Mutational analysis of a minibinder against an NTF2 family protein

The binder covers a surface made of strands and neighbouring loops on a nuclear transport factor 2 family protein from Actinomycetes. The starting design is a helical minibinder of 64 residues. All structures and binding effects described here are computed, and none has been measured.

Target sequence: MNTSYAPYEPALLPDAVTRYLQRSGENPDREAVASAFATDAVVEDAGSTYTGVSEIRDWIAGSSAEYTYTTTHIGQQQIGDAEWIVVGHLEGDFPGGTVDLRFHFTLEGDRIRSLVIAP

Starting binder sequence: SYWARRIAEVEKLPEKEQAEFYGDLYQMLKYMLEVEGVEDPELERLFEFAKMQVYEAIRRPKRR

Predicted starting complex, target first:
Amino acid sequence: MNTSYAPYEPALLPDAVTRYLQRSGENPDREAVASAFATDAVVEDAGSTYTGVSEIRDWIAGSSAEYTYTTTHIGQQQIGDAEWIVVGHLEGDFPGGTVDLRFHFTLEGDRIRSLVIAP
Amino acid sequence: SYWARRIAEVEKLPEKEQAEFYGDLYQMLKYMLEVEGVEDPELERLFEFAKMQVYEAIRRPKRR
Repeated sequence: MNTSYAPYEPALLPDAVTRYLQRSGENPDREAVASAFATDAVVEDAGSTYTGVSEIRDWIAGSSAEYTYTTTHIGQQQIGDAEWIVVGHLEGDFPGGTVDLRFHFTLEGDRIRSLVIAP
Repeated sequence: SYWARRIAEVEKLPEKEQAEFYGDLYQMLKYMLEVEGVEDPELERLFEFAKMQVYEAIRRPKRR
């Protein structure tokens, strides 16, 4: 099983994945992030589900103002022809201080069809 | 079980206090499981649950 990850190398990731992952940088272009998704895409983030362009756009815009944290992408694995996992390390002023997240992408063509984010 | 009862009591608290509880629990279990190498399936499940509660708190929009 692929329980160990390769180092994070965004040049080896699909363009749609890196467009989404850039949301954690300074001043992310939210429309560019949203454009990485297929129009009928499904996102599951922290147990909540968002389907289609309108909900996903709202989800991208709805970042928390309660906590300040950084995200560092620390690992990746291709687990299928159109399936990727990227590991993100969050560190900040939220309770617990750090948490690692798995971003599980499934692609359709050059866009994200499904994204599941959970620790 | 003890943890099920404790969690039920915590769920009556304001969301911020719940998050603080799960943050503390997460850190304690992380140390026990990852540093001390404790092998206990109940603690492992509780750790995964606490991690999810912390992440849900991070992703919850600020309320007014």

Binder helix 2 lies along the target segment from Pro95 to Thr98. Helix 3 meets target Phe94 and Tyr69, the nonpolar group of Leu101, Ile117, Ala118 and Pro119, and the acidic Asp45. Each variant is compared with the parent, the best design up to that point.

G23R, in helix 2, is predicted to be strongly deleterious. Binder Gly23 only grazes target Pro95 and Gly96. Arginine rests against Pro95, but binder Gln27 loses its hydrogen bond to the Gly96 backbone and binder Val54 leaves target Phe94. The added bulk probably holds the helix away from the loop.

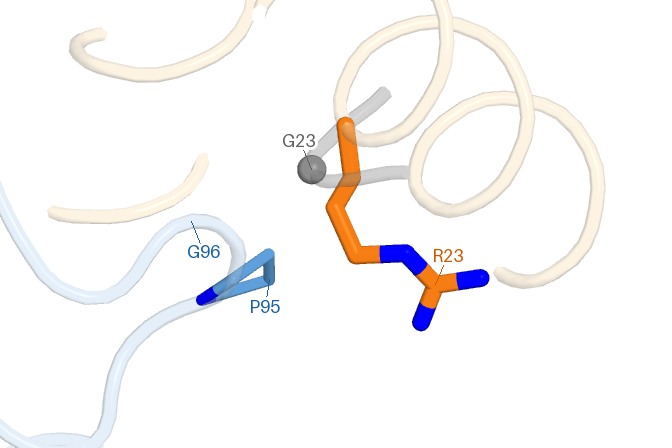
G23R near target Pro95 and Gly96, with the old side chain in gray, the new one in orange and target residues in blue. Only one of the repeated predictions is pictured each time, with dashes for its possible hydrogen bonds; the text goes by what most predictions agree on, which may be fewer bonds.

In helix 3, Y55M is predicted to be deleterious. Binder Tyr55 lies against target Ala46, Leu101, Ile117, Ala118 and Pro119 and hydrogen bonds to Asp45. Methionine keeps the nonpolar contacts but loses Asp45, suggesting that the tyrosine hydroxyl contributes something a purely hydrophobic side chain cannot.

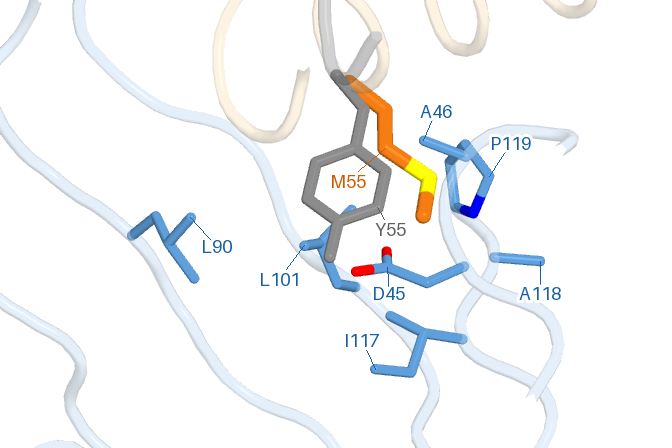
Y55M with target Asp45, Ala46, Leu101, Ile117 and Pro119.

Together, Y55V and I58V in helix 3 are predicted to be beneficial. Val55 gives up the Asp45 bond and touches target Val99, Leu101 and Pro119. Val58 retains isoleucine's contacts with target Tyr69 and Phe94, though not its backbone bond to Ser64. Binder Lys51 now reaches Val99, and binder Arg59 reaches Leu101 while approaching the like-charged target Arg23. This variant, which cannot separate the two mutations, becomes the parent.

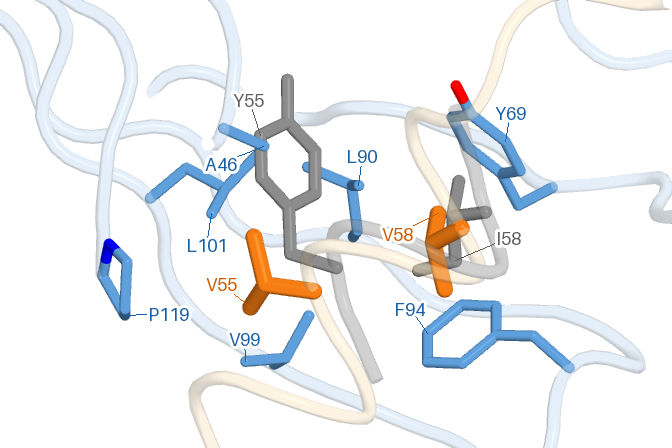
Y55V and I58V with target Tyr69, Phe94, Val99, Leu101 and Pro119.

The reversion V55Y is predicted to be beneficial and is carried forward. Tyrosine regains the Asp45 hydrogen bond and its broad nonpolar contact, and also bonds to the target backbone at Ala46 and Ile117. Binder Val54 gains target Val99. The new parent differs from the start only by I58V, which isolates that mutation as favorable. The shorter side chain may let helix 3 settle more closely.

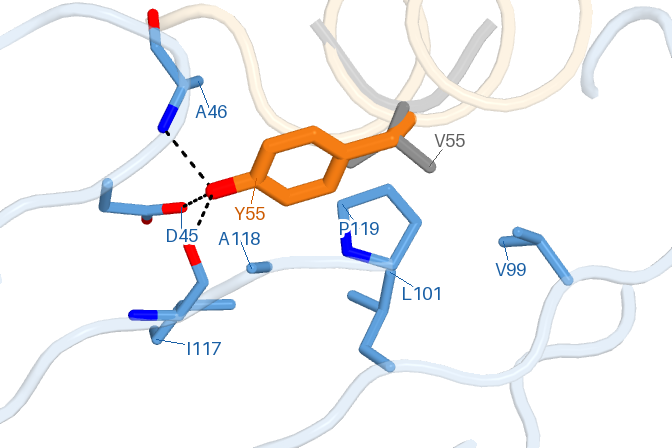
V55Y with target Asp45, Ala46, Leu101, Ile117 and Pro119.

V54T, also in helix 3, is predicted to be neutral, so valine stays. Threonine has a similar branched shape and keeps the contacts with target Phe94 and Val99. Hydrogen bonding to target Thr98 passes from binder Tyr26 to Gln27, with no apparent net gain.

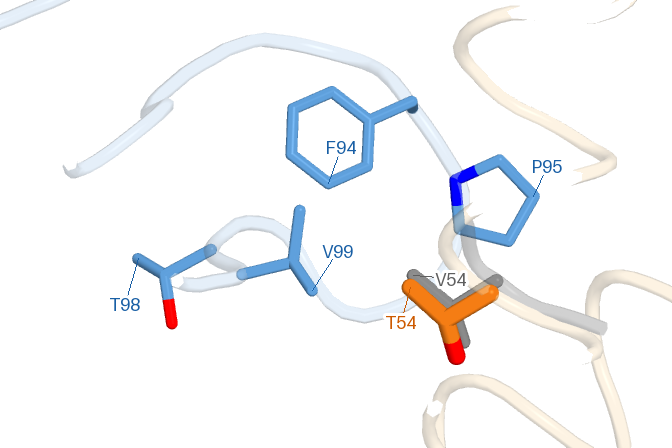
V54T with target Phe94, Pro95, Thr98 and Val99.

Pairing G23K in helix 2 with K51L in helix 3 is predicted to be strongly deleterious. Leu51 touches target Val99 and Pro119, just as lysine does. Lys23 meets target Pro95, while binder Gln27 loses Gly96 and binder Val54 loses Phe94. The resemblance to G23R points to position 23, although K51L is not assessed alone.

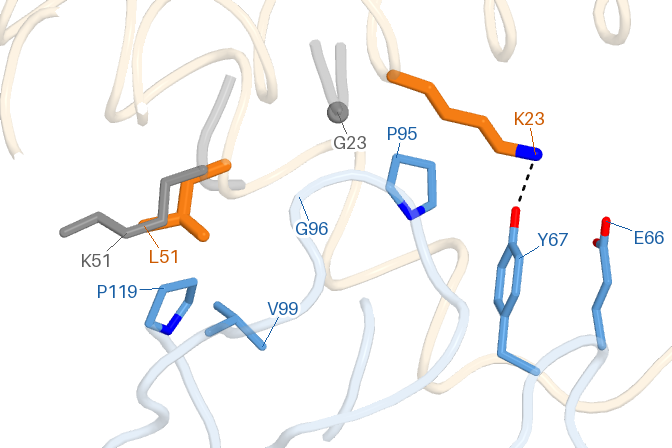
G23K and K51L with target Pro95, Gly96, Val99 and Pro119.

G23Y with K62Q is predicted to be strongly deleterious as well. Tyr23 lies against target Pro95 and Gly96, but binder Tyr26 and Gln27 lose their bonds to the target backbone. In the loop after helix 3, Gln62 trades lysine's contacts with target Ser64 and Glu66 for hydrogen bonds to Ser63. Crowding at position 23 is a plausible cause, though the two mutations are not separated.

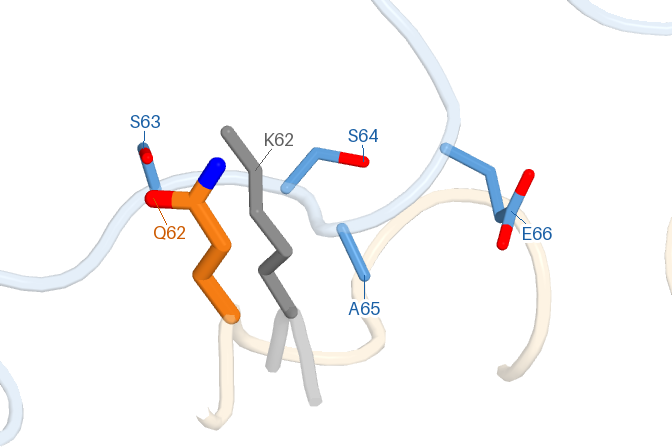
K62Q with target Ser63, Ser64, Ala65 and Glu66.

A57D, in helix 3, is predicted to be beneficial and joins I58V in the parent. Alanine scarcely reaches target Tyr67, whereas aspartate both rests against it and forms a hydrogen bond. A carboxylate is a good partner for a tyrosine hydroxyl, which probably explains the gain.

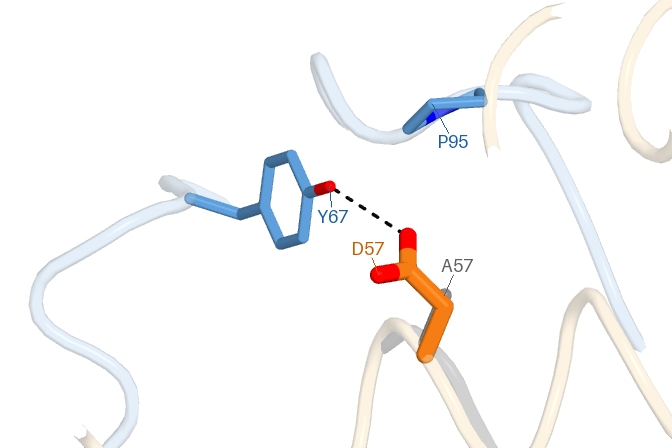
A57D with target Tyr67 and Pro95.

The helix 2 mutations Q27R and E36L are together predicted to be neutral and are not kept. Arg27 still touches target Gly96 but lacks glutamine's bond to its backbone. Position 36 has no persistent target contact with either side chain. Losing the Gln27 bond therefore seems insufficient to explain the earlier results at position 23.

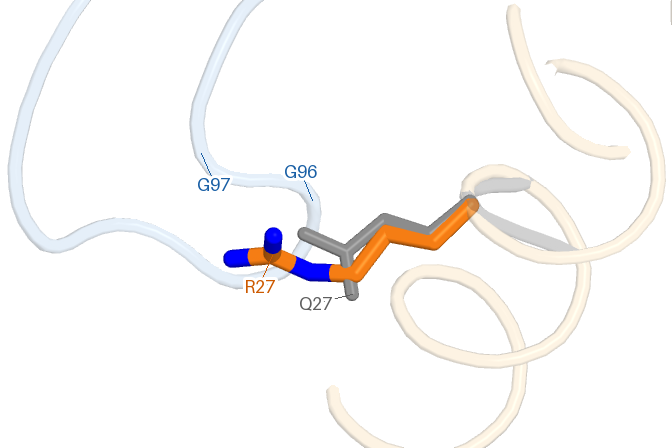
Q27R with target Gly96 and Gly97.

On its own, G23K is predicted to be strongly deleterious. Glycine sits lightly against target Pro95 and Gly96, but with lysine the binder cannot be placed reliably, so no new contacts can be assigned. Lysine here is enough for a large predicted loss without K51L.

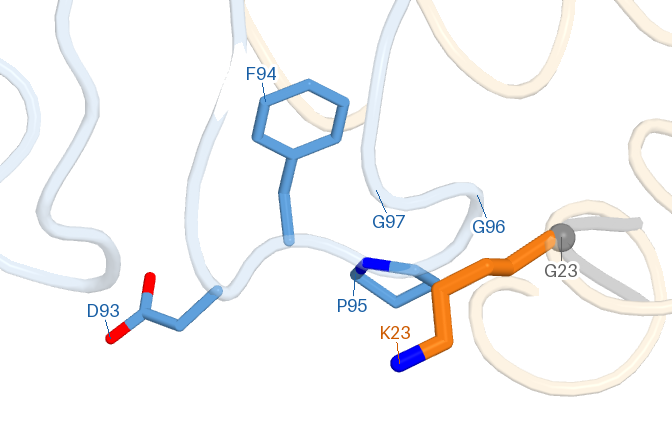
G23K laid onto the parent's pose, with target Phe94, Pro95, Gly96 and Gly97.

A strongly deleterious effect is also predicted for G23M combined with M52D. The binding arrangement is again too uncertain to interpret. Methionine adds bulk beside target Pro95, and aspartate puts a charge where Met52 of helix 3 touches target Pro119. Either could contribute, but side chains at position 23 have now accompanied large losses whether charged, aromatic or aliphatic.

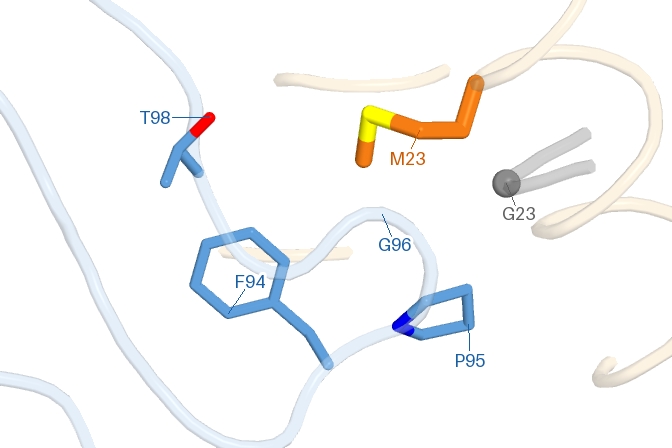
G23M with target Phe94, Pro95, Gly96 and Thr98.

P61L, in the binder's terminal loop, is predicted to be neutral, and the parent stands. Proline only brushes target Tyr50, while leucine contacts Tyr50, Trp59 and Gly62. The contacts do not explain why this added nonpolar surface brings no gain.

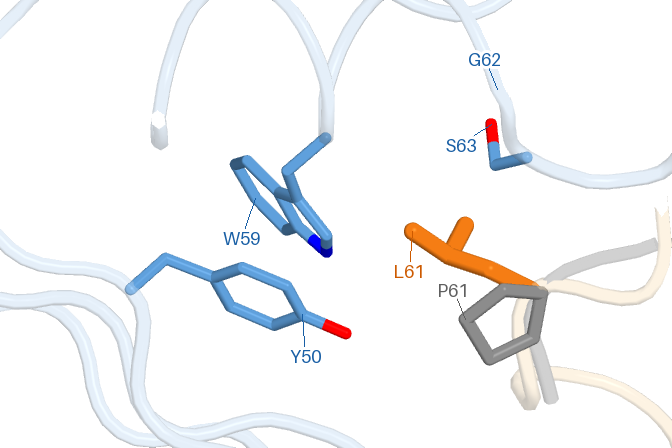
P61L with target Tyr50, Trp59, Gly62 and Ser63.

Near the end of helix 3, R59L is predicted to be strongly deleterious. Binder Arg59 forms a salt bridge with target Asp45 and lies against Leu101. Leucine is shorter and uncharged, and makes only glancing contact with these and nearby residues. Binder Glu56 also loses target Ala46. The salt bridge appears to outweigh any repulsion from target Arg23.

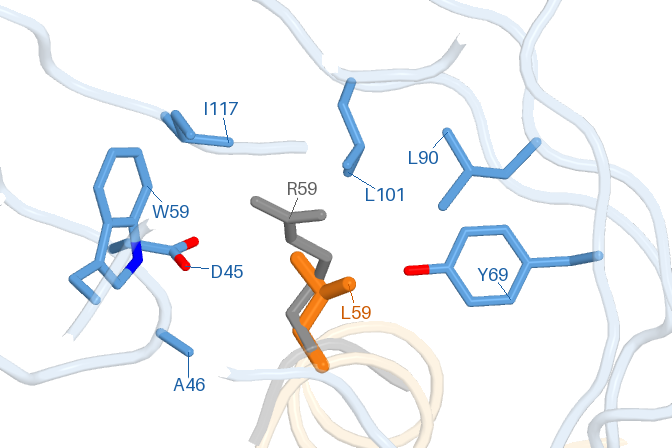
R59L with target Asp45, Ala46, Tyr69, Leu90 and Leu101.

K62A is predicted to be neutral and is not adopted. In this parent, Lys62 of the terminal loop has no lasting target contact. Alanine touches target Ala65 and forms a main-chain hydrogen bond with Ser63, while binder Glu56 loses Ala46. The loop seems able to rearrange with little consequence.

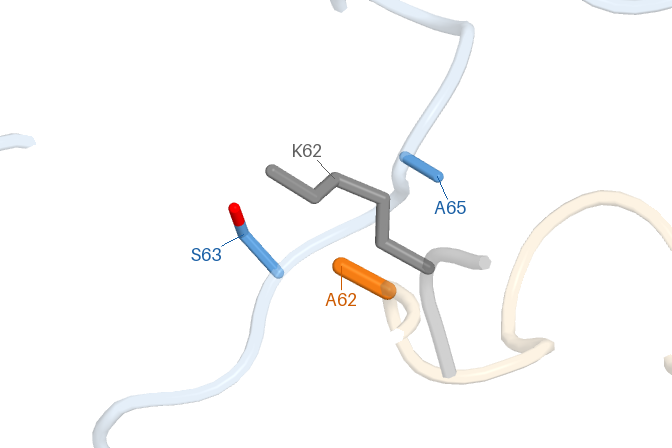
K62A with target Ser63 and Ala65.

Shortening a helix 2 side chain with E20D is predicted to be neutral, leaving the parent unchanged. Glutamate rests on target Pro95, which aspartate hardly reaches, and binder Ala19 also loses that contact. These peripheral contacts apparently contribute little.

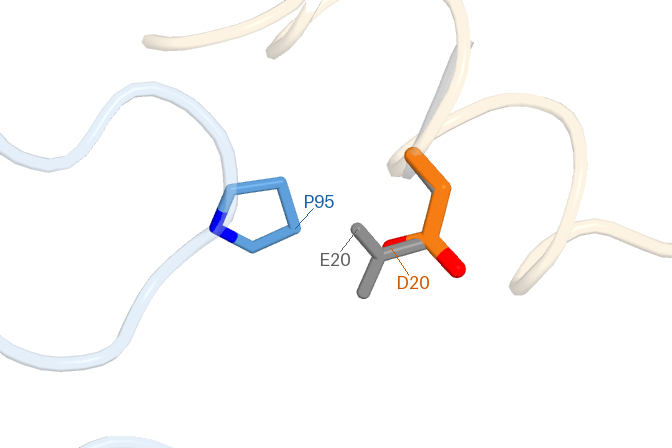
E20D with target Pro95.

The prediction for K30H, further along helix 2, is also neutral, and lysine is retained. It only skims target Thr98, and histidine makes no consistent contact, so there is little to lose.

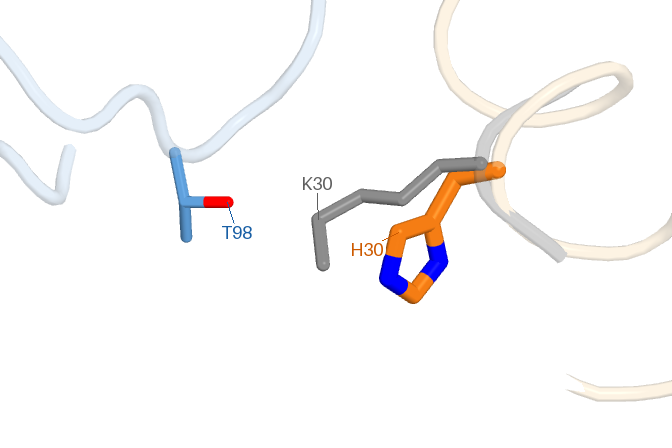
K30H with target Thr98.

D57L is predicted to be deleterious. Leucine gives up the hydrogen bond and contact with target Tyr67 and touches Pro95 instead. Binder Arg60 gains a salt bridge with target Glu66 and Lys62 engages Ser64, but Glu20 and Glu56 lose their contacts. Aspartate thus outperforms both alanine and leucine, consistent with a useful polar link to Tyr67.

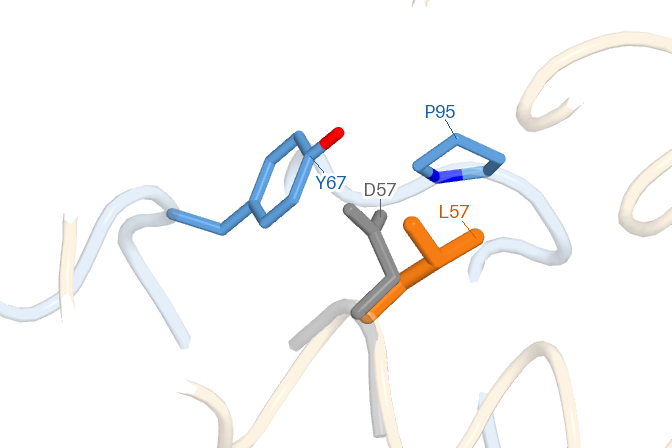
D57L with target Tyr67 and Pro95.

The best design overall carries A57D and I58V. It is predicted to be a large improvement on the start, and its interface is modelled with confidence.

Final binder sequence: SYWARRIAEVEKLPEKEQAEFYGDLYQMLKYMLEVEGVEDPELERLFEFAKMQVYEDVRRPKRR

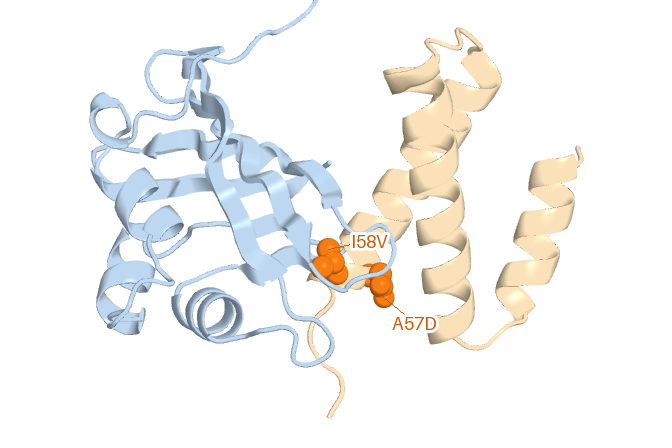
The final complex, with the target in pale blue, the binder in pale orange and the side chains that differ from the start as orange spheres.

The predictions favor a binder whose helix 3 combines close nonpolar fit with well-placed polar groups. Binder Tyr55 covers the target's Leu101 and Ile117 to Pro119 patch while bonding to Asp45, and Arg59 supplies a positive charge for that same aspartate. Position 57 favors aspartate, which bonds to target Tyr67. Against target Tyr69 and Phe94, position 58 prefers valine to isoleucine, and position 54 accepts valine or threonine beside Phe94 and Val99. In helix 2, the predictions favor glycine at position 23, probably because it leaves room for target Pro95 and Gly96, with Tyr26 and Gln27 bonding to the nearby target backbone. Binder positions 20, 30, 61 and 62 tolerate the substitutions tried, as do 27 and 36 together. The changes to avoid are bulk at position 23 and nonpolar replacements that remove the polar links at positions 55, 57 and 59.